Interviewer: The target is a DUF309 domain-containing protein from a Chloroflexota bacterium.

Target sequence: MNASTAAPRADHPKLTAALATLASADLGSPCGQPPPPLLEKAIREFNEGEFFEQHETIETLWRAEPGAVRHLYEGILLVGVGLYHTLEKHNFYGACVKLDHGIRLLSVCPVTCHGLDVARLVEDARRARRHLVRLGPDGIARFRRDRVPRIHRVQAVA

Starting minibinder: MLEEDELINIAMELFADADDLSKEMFDKIEKAKKEGKDPKDLVEYVKKNFGIDVRAYIEEYGEIPSDEEAEMVILYMVEMYKRQNKR

Folding the sequences together gives this model.
Amino acid sequence: MNASTAAPRADHPKLTAALATLASADLGSPCGQPPPPLLEKAIREFNEGEFFEQHETIETLWRAEPGAVRHLYEGILLVGVGLYHTLEKHNFYGACVKLDHGIRLLSVCPVTCHGLDVARLVEDARRARRHLVRLGPDGIARFRRDRVPRIHRVQAVA
Amino acid sequence: MLEEDELINIAMELFADADDLSKEMFDKIEKAKKEGKDPKDLVEYVKKNFGIDVRAYIEEYGEIPSDEEAEMVILYMVEMYKRQNKR
């Protein structure tokens, strides 16, 4: 096991496929739409720290979406699951994996989607993961609450 | 054939997805290995006693694991648990 991080050394096949789908997709049209009602609910749950509930809500949306924008939902799901592992389960290795995968999916999404500030979520999730990695498997209980990401809307979304 | 990096990744993914991981569970797994269960028997023991189907999980990656590969995933999970719960 790498002592500097718990991140996997080889990519998960499902992650590789999702990234390839996003790289070849044009998300302009779906991202320009208002957030679906289930996404609105999942964002509220995420921002209220209800990460288990958020996971259930957004998984339903993700399963129902046939287009590539589903990988935005998957990215949000994975960041939330990573935070659940960090804050509720104190599962260091699970948290590192889920945060990494969520960050990587969101990083190839448009910087704004459904009026959400995706770029800021990515930056905040990276900061959270760096904090977690620095704490290590022994230090997860000391994860600082001021490092928990929130999902923000962009101002004056066009 | 799965490479070591792939097996470690699969173990981390399963560790993240599994419900109700506990010290008691991993202690029993280590005891079973120490008592001489070969790879096939250990993999079946974990499935039957804890509901964790390591072979099915690896097969989601599109690979059919050997008994030794499936066992390695289990043993990596034991190591991960020890490192994060060494109190």

Designer: All structures and effects on binding here come from computation, not measurement.

Interviewer: The first step is Ala16Gly, in the binder's first helix. What happens?

Designer: It is predicted to improve binding, and becomes the incumbent. Alanine touches the target's Gly94 and Lys98. Glycine gives up those contacts but keeps the backbone hydrogen bond to target His85. Space may be so tight here that even a methyl group gets in the way.

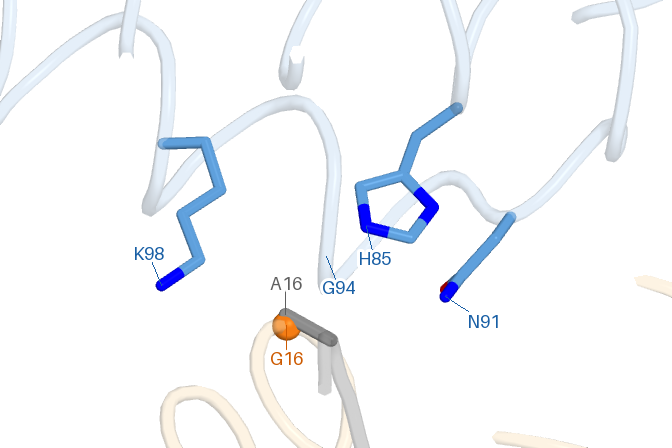
Ala16Gly near target His85, Asn91, Gly94 and Lys98, with the old side chain gray, the new one orange and target residues blue. In every panel, a dashed line is a polar contact in that particular model; the text follows the consensus of the predictions, so the two can differ.

Interviewer: And Met80Trp, in the fifth helix?

Designer: It falls far behind in the prediction. Methionine lies against the target's Met1 and Tyr93, while the tryptophan variant has no reliable bound arrangement. A large, rigid ring probably cannot fit where a flexible chain does.

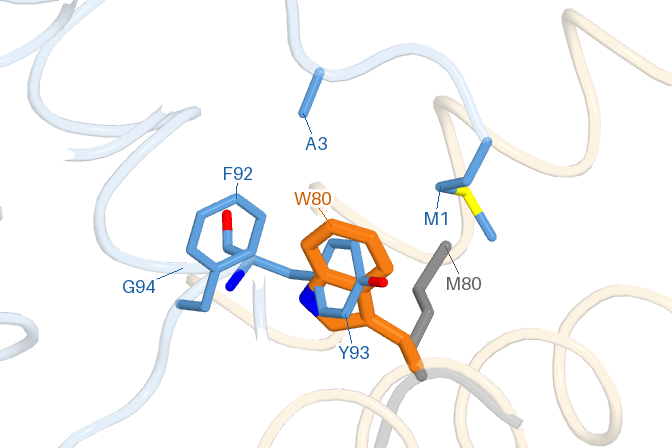
Met80Trp overlaid on the incumbent's pose, with target Met1, Ala3, Phe92, Tyr93 and Gly94.

Interviewer: What about Ala18Met, in the loop after the first helix?

Designer: It outperforms the incumbent in silico and replaces it. Alanine has no lasting target contact, and methionine only grazes the target's His85 and Asn91. The binder's Asp19, however, gains hydrogen bonds with target Tyr84 and Lys89, the latter involving backbone, so the benefit may come from a better-placed loop. Binder Asp5 loses its salt bridge to target Arg9.

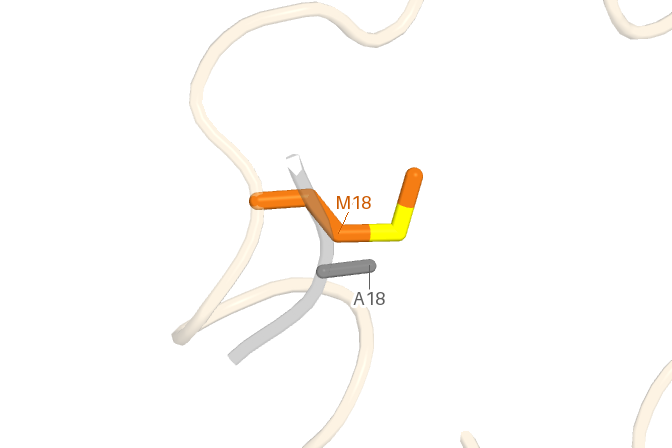
Ala18Met, with no target residue close enough to draw.

Interviewer: How do Gly16Ala and Lys31Glu fare together?

Designer: They are predicted to impair binding severely. Position 31, in the second helix, stays off the target with either residue. Ala16 meets target Gly94 and Val97 but loses the bond to His85. The binder's Phe15 and Asp19 also lose hydrogen bonds, to target Asn91 and Tyr84. Crowding by the methyl would fit the first step, though this pair cannot separate the two changes.

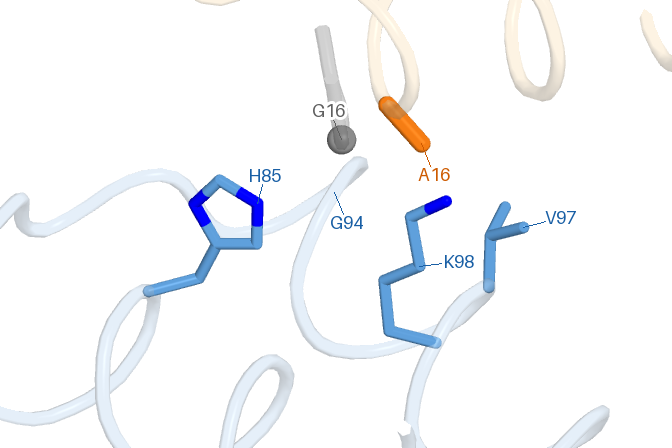
Gly16Ala with target His85, Gly94, Val97 and Lys98.

Interviewer: Next is Ile8Lys with Gln84Glu.

Designer: That pair underperforms badly in silico, with no dependable placement on the target. Ile8, in the first helix, has no stable contact to lose. Gln84, in the fifth, hydrogen-bonds to target Asn91 and the backbone of Phe92 and Tyr93, and rests against Pro137. Glutamate cannot donate hydrogen bonds as the amide does, and brings a charge. That makes it the likelier cause, but Lys8 may contribute.

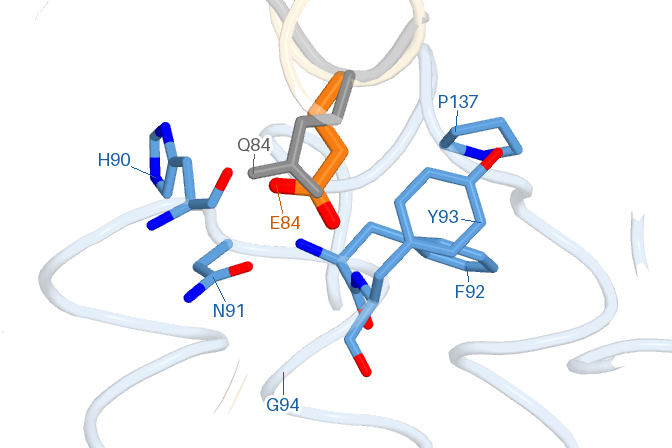
Gln84Glu overlaid on the incumbent's pose, with target His90, Asn91, Phe92, Tyr93, Gly94 and Pro137.

Interviewer: What of Phe15Met with Gly16Ala, both in the first helix?

Designer: The prediction puts them well behind. Met15 keeps the backbone bond to target Asn91 but lacks phenylalanine's contact with Tyr93. Ala16 trades the His85 bond for contact with target Gly94 and Lys98, and binder Asp19 lets go of target Tyr84. Either change could be responsible.

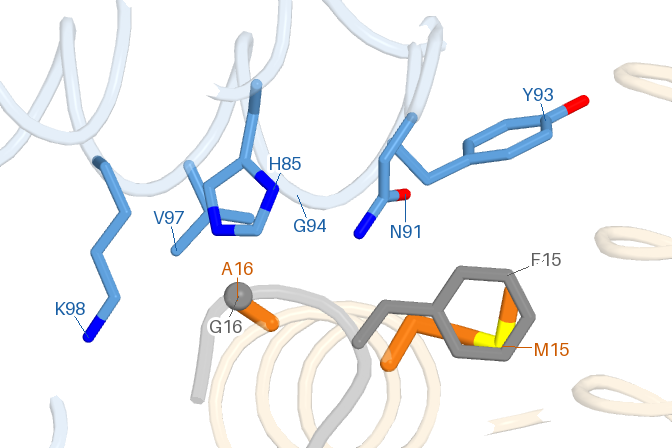
Phe15Met and Gly16Ala with target His85, Asn91, Tyr93, Gly94, Val97 and Lys98.

Interviewer: And Gln84Tyr by itself?

Designer: It is predicted to impair binding greatly, and no convincing complex emerges. Tyrosine is presumably too bulky, and wrongly shaped, to reproduce the amide's bonds to the target's Asn91, Phe92 and Tyr93. Because it is the only change, this ties the predicted loss to position 84.

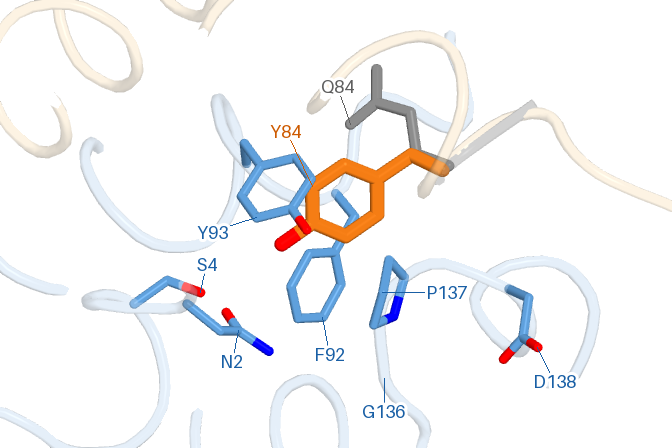
Gln84Tyr overlaid on the incumbent's pose, with target Asn2, Ser4, Phe92, Tyr93, Gly136, Pro137 and Asp138.

Interviewer: How does Leu21Phe do, in the loop after the first helix?

Designer: It comes out far behind in the prediction, without a trustworthy pose. Leucine only brushes target Asn91, which hardly explains so large an effect. The ring may disturb the binder's own loop.

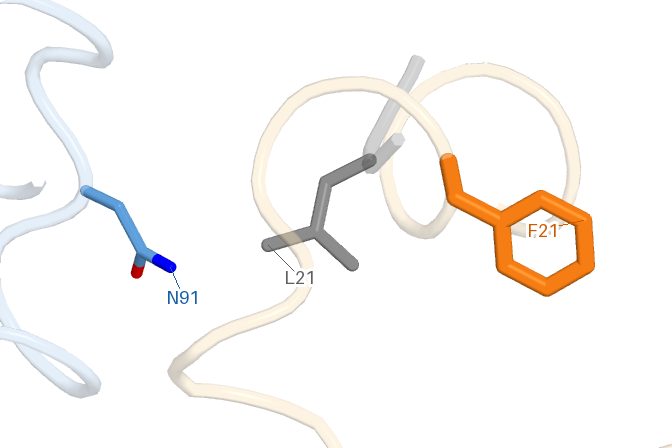
Leu21Phe overlaid on the incumbent's pose, with target Asn91.

Interviewer: What does Asn9Asp do in the first helix?

Designer: It underperforms in silico. Asparagine hydrogen-bonds to target Arg9. Aspartate lies against the target's Pro8 and Arg9 and bonds to the backbone of Arg9 and Ala10, while binder Asp5 regains its salt bridge. These contacts look favorable and don't explain the result.

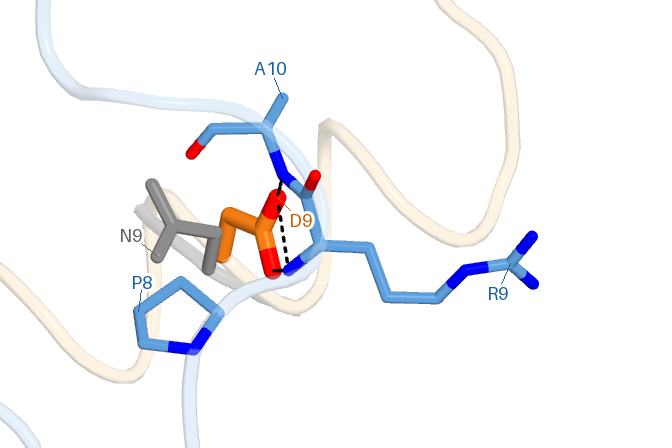
Asn9Asp with target Pro8, Arg9 and Ala10.

Interviewer: And Gly16Asn?

Designer: Binding is predicted to suffer heavily, and the binder finds no well-defined position. Glycine lets the backbone bond to target His85, and asparagine probably has no room there. Alanine's showing in the first step points the same way.

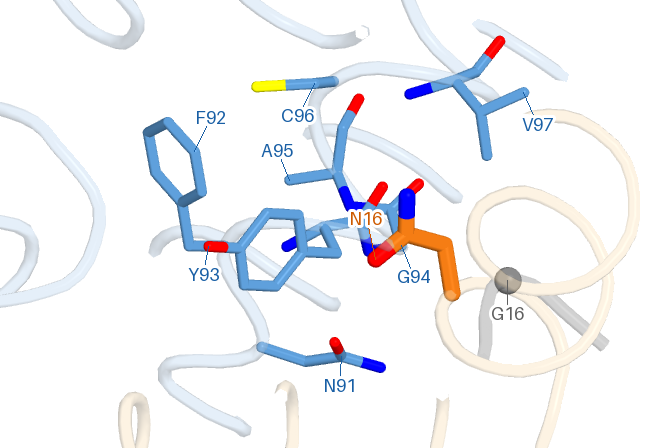
Gly16Asn overlaid on the incumbent's pose, with target Asn91, Phe92, Tyr93, Gly94, Ala95, Cys96 and Val97.

Interviewer: What about Asp17Asn, one residue along?

Designer: It comes out ahead in the prediction and is the new incumbent. The salt bridge to target Lys98 becomes a hydrogen bond. Binder Tyr57 gains contact with target His12, while binder Asp19 loses its backbone bond with target Lys89. A neutral amide may cost less to pull away from water while still engaging the lysine.

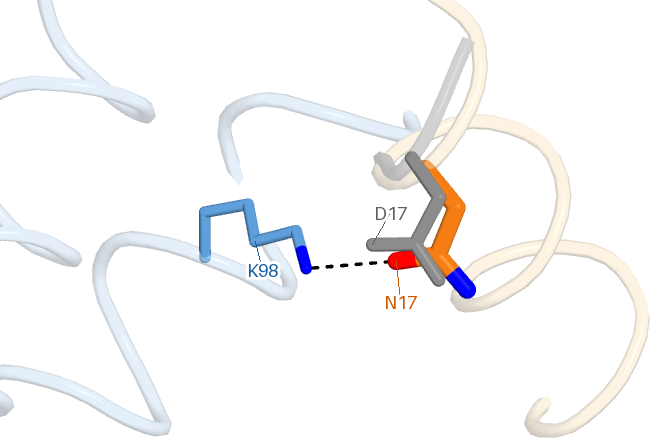
Asp17Asn with target Lys98.

Interviewer: How does Phe15Trp compare?

Designer: It underperforms by a wide margin in silico. The backbone bond to target Asn91 survives, but the side chain now leans on Asn91 instead of Tyr93. Binder Asp20 loses its salt bridge to target Lys89, and binder Leu21 its contact with Asn91. The larger ring seems to shift the neighboring loop.

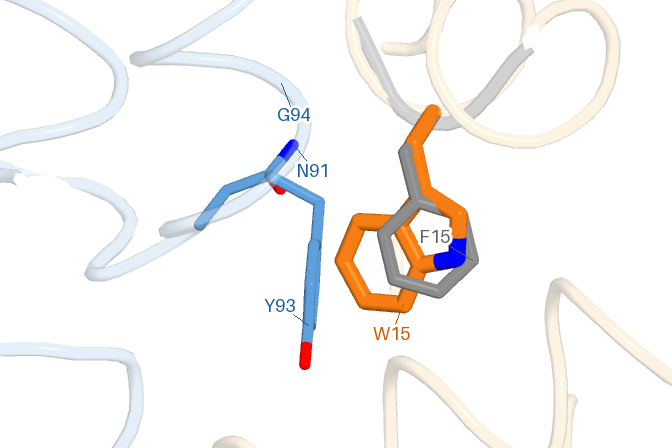
Phe15Trp with target Asn91, Tyr93 and Gly94.

Interviewer: And Arg83Tyr, in the fifth helix?

Designer: It is predicted to impair binding sharply. Both residues touch the target's Tyr93 and Pro137, and binder Lys86 even gains a salt bridge to target Asp138. Binder Gln84 does slip off Pro137, so the stiff ring may unsettle its neighbor, but the contacts explain this only in part.

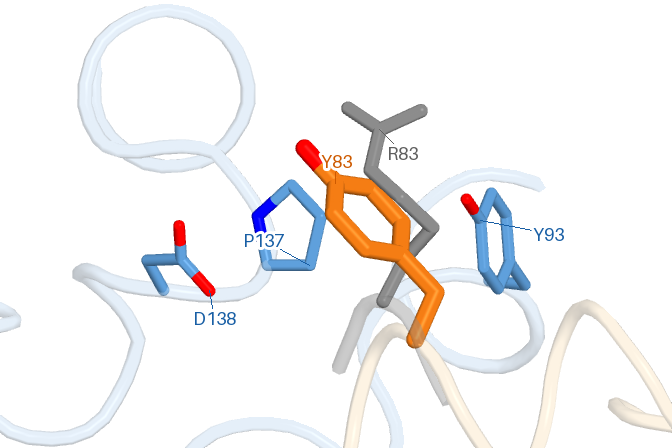
Arg83Tyr with target Tyr93, Pro137 and Asp138.

Interviewer: What happens with Glu60Ser, in the fourth helix?

Designer: The prediction leaves it far behind. Glutamate lies along target His12 and hydrogen-bonds to it. Serine, apparently too short, only skims target Pro13, and binder Tyr57 also loses His12. The bridge from binder Lys86 to target Asp138 appears again but does not compensate.

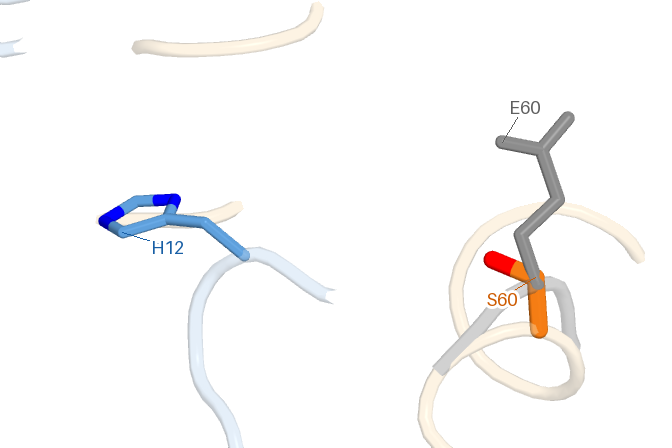
Glu60Ser with target His12.

Interviewer: Now Met18His together with Ala70Leu?

Designer: In silico, they underperform substantially. Histidine, like methionine, just grazes the target's His85 and Asn91, and position 70, in the fifth helix, stays clear of the target. Yet binder Asp20 and Leu21 lose target Lys89 and Asn91, although binder Asp5 and Asp19 recover their bonds. Either change might act indirectly, through the binder's shape.

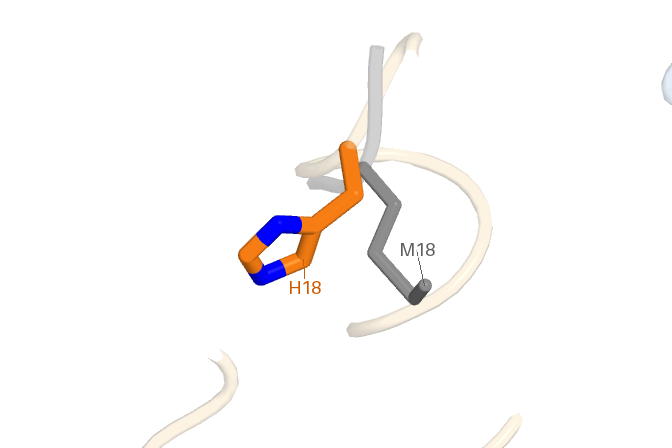
Met18His, with no target residue close enough to draw.

Interviewer: And Glu6Leu with Ile64Glu?

Designer: Together they are predicted to improve binding, and both enter the incumbent. In the first helix, Glu6 lightly touches the target's Pro8 and Ala10, and leucine only Ala10. Position 64, in a loop, has no persistent contact either way. The contacts don't account for the gain, and neither change can be credited alone.

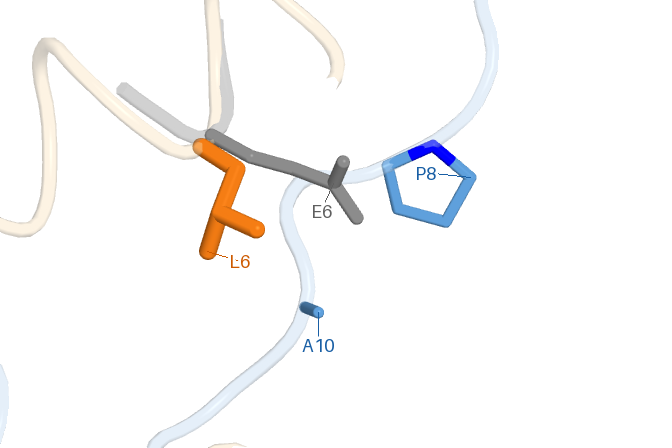
Glu6Leu with target Pro8 and Ala10.

Interviewer: Which design is best overall?

Designer: The one carrying Glu6Leu, Ala16Gly, Asp17Asn, Ala18Met and Ile64Glu. It comes out far ahead of the start in the prediction, and its interface is modelled with confidence.

Final sequence: MLEEDLLINIAMELFGNMDDLSKEMFDKIEKAKKEGKDPKDLVEYVKKNFGIDVRAYIEEYGEEPSDEEAEMVILYMVEMYKRQNKR

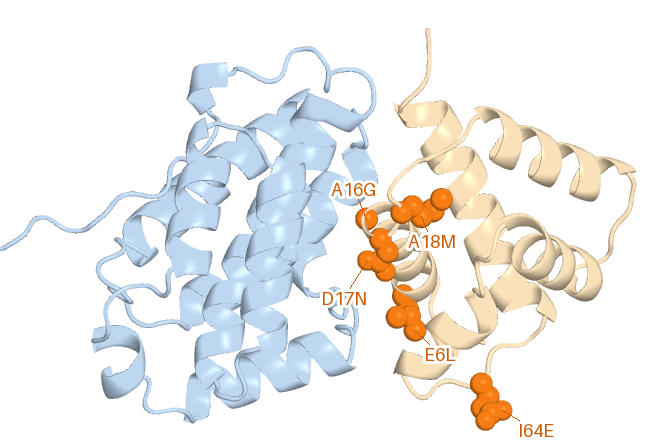
The final complex, with the target pale blue, the binder pale orange and side chains that differ from the start as orange spheres.

Interviewer: So what does this target want from a binder?

Designer: The predictions favor a close fit to the target's stretch from His85 to Lys98. On the binder, that means glutamine at 84 to bond with target Asn91 and the backbone of Phe92 and Tyr93, and glycine at 16 so the backbone can approach target His85. Phenylalanine is preferred to tryptophan at 15, whose backbone holds target Asn91. Methionines at 12 and 80 cover target Tyr93, and Arg83 meets target Pro137.

Around that center, they favor a neutral amide at 17 for target Lys98, and methionine over alanine at 18. The binder's Asp20 and Leu21 meet target Lys89 and Asn91. Farther off, binder position 60 suits a long polar side chain such as glutamate, reaching target His12 alongside binder Tyr57 and Tyr61.

The predictions argue against a side chain at 16, a short one at 60, aspartate at 9, and larger or newly introduced aromatic rings at 15, 21, 80, 83 and 84. Nor do they reliably reward extra salt bridges: those to target Arg9 and Asp138 also appear in variants that fall behind.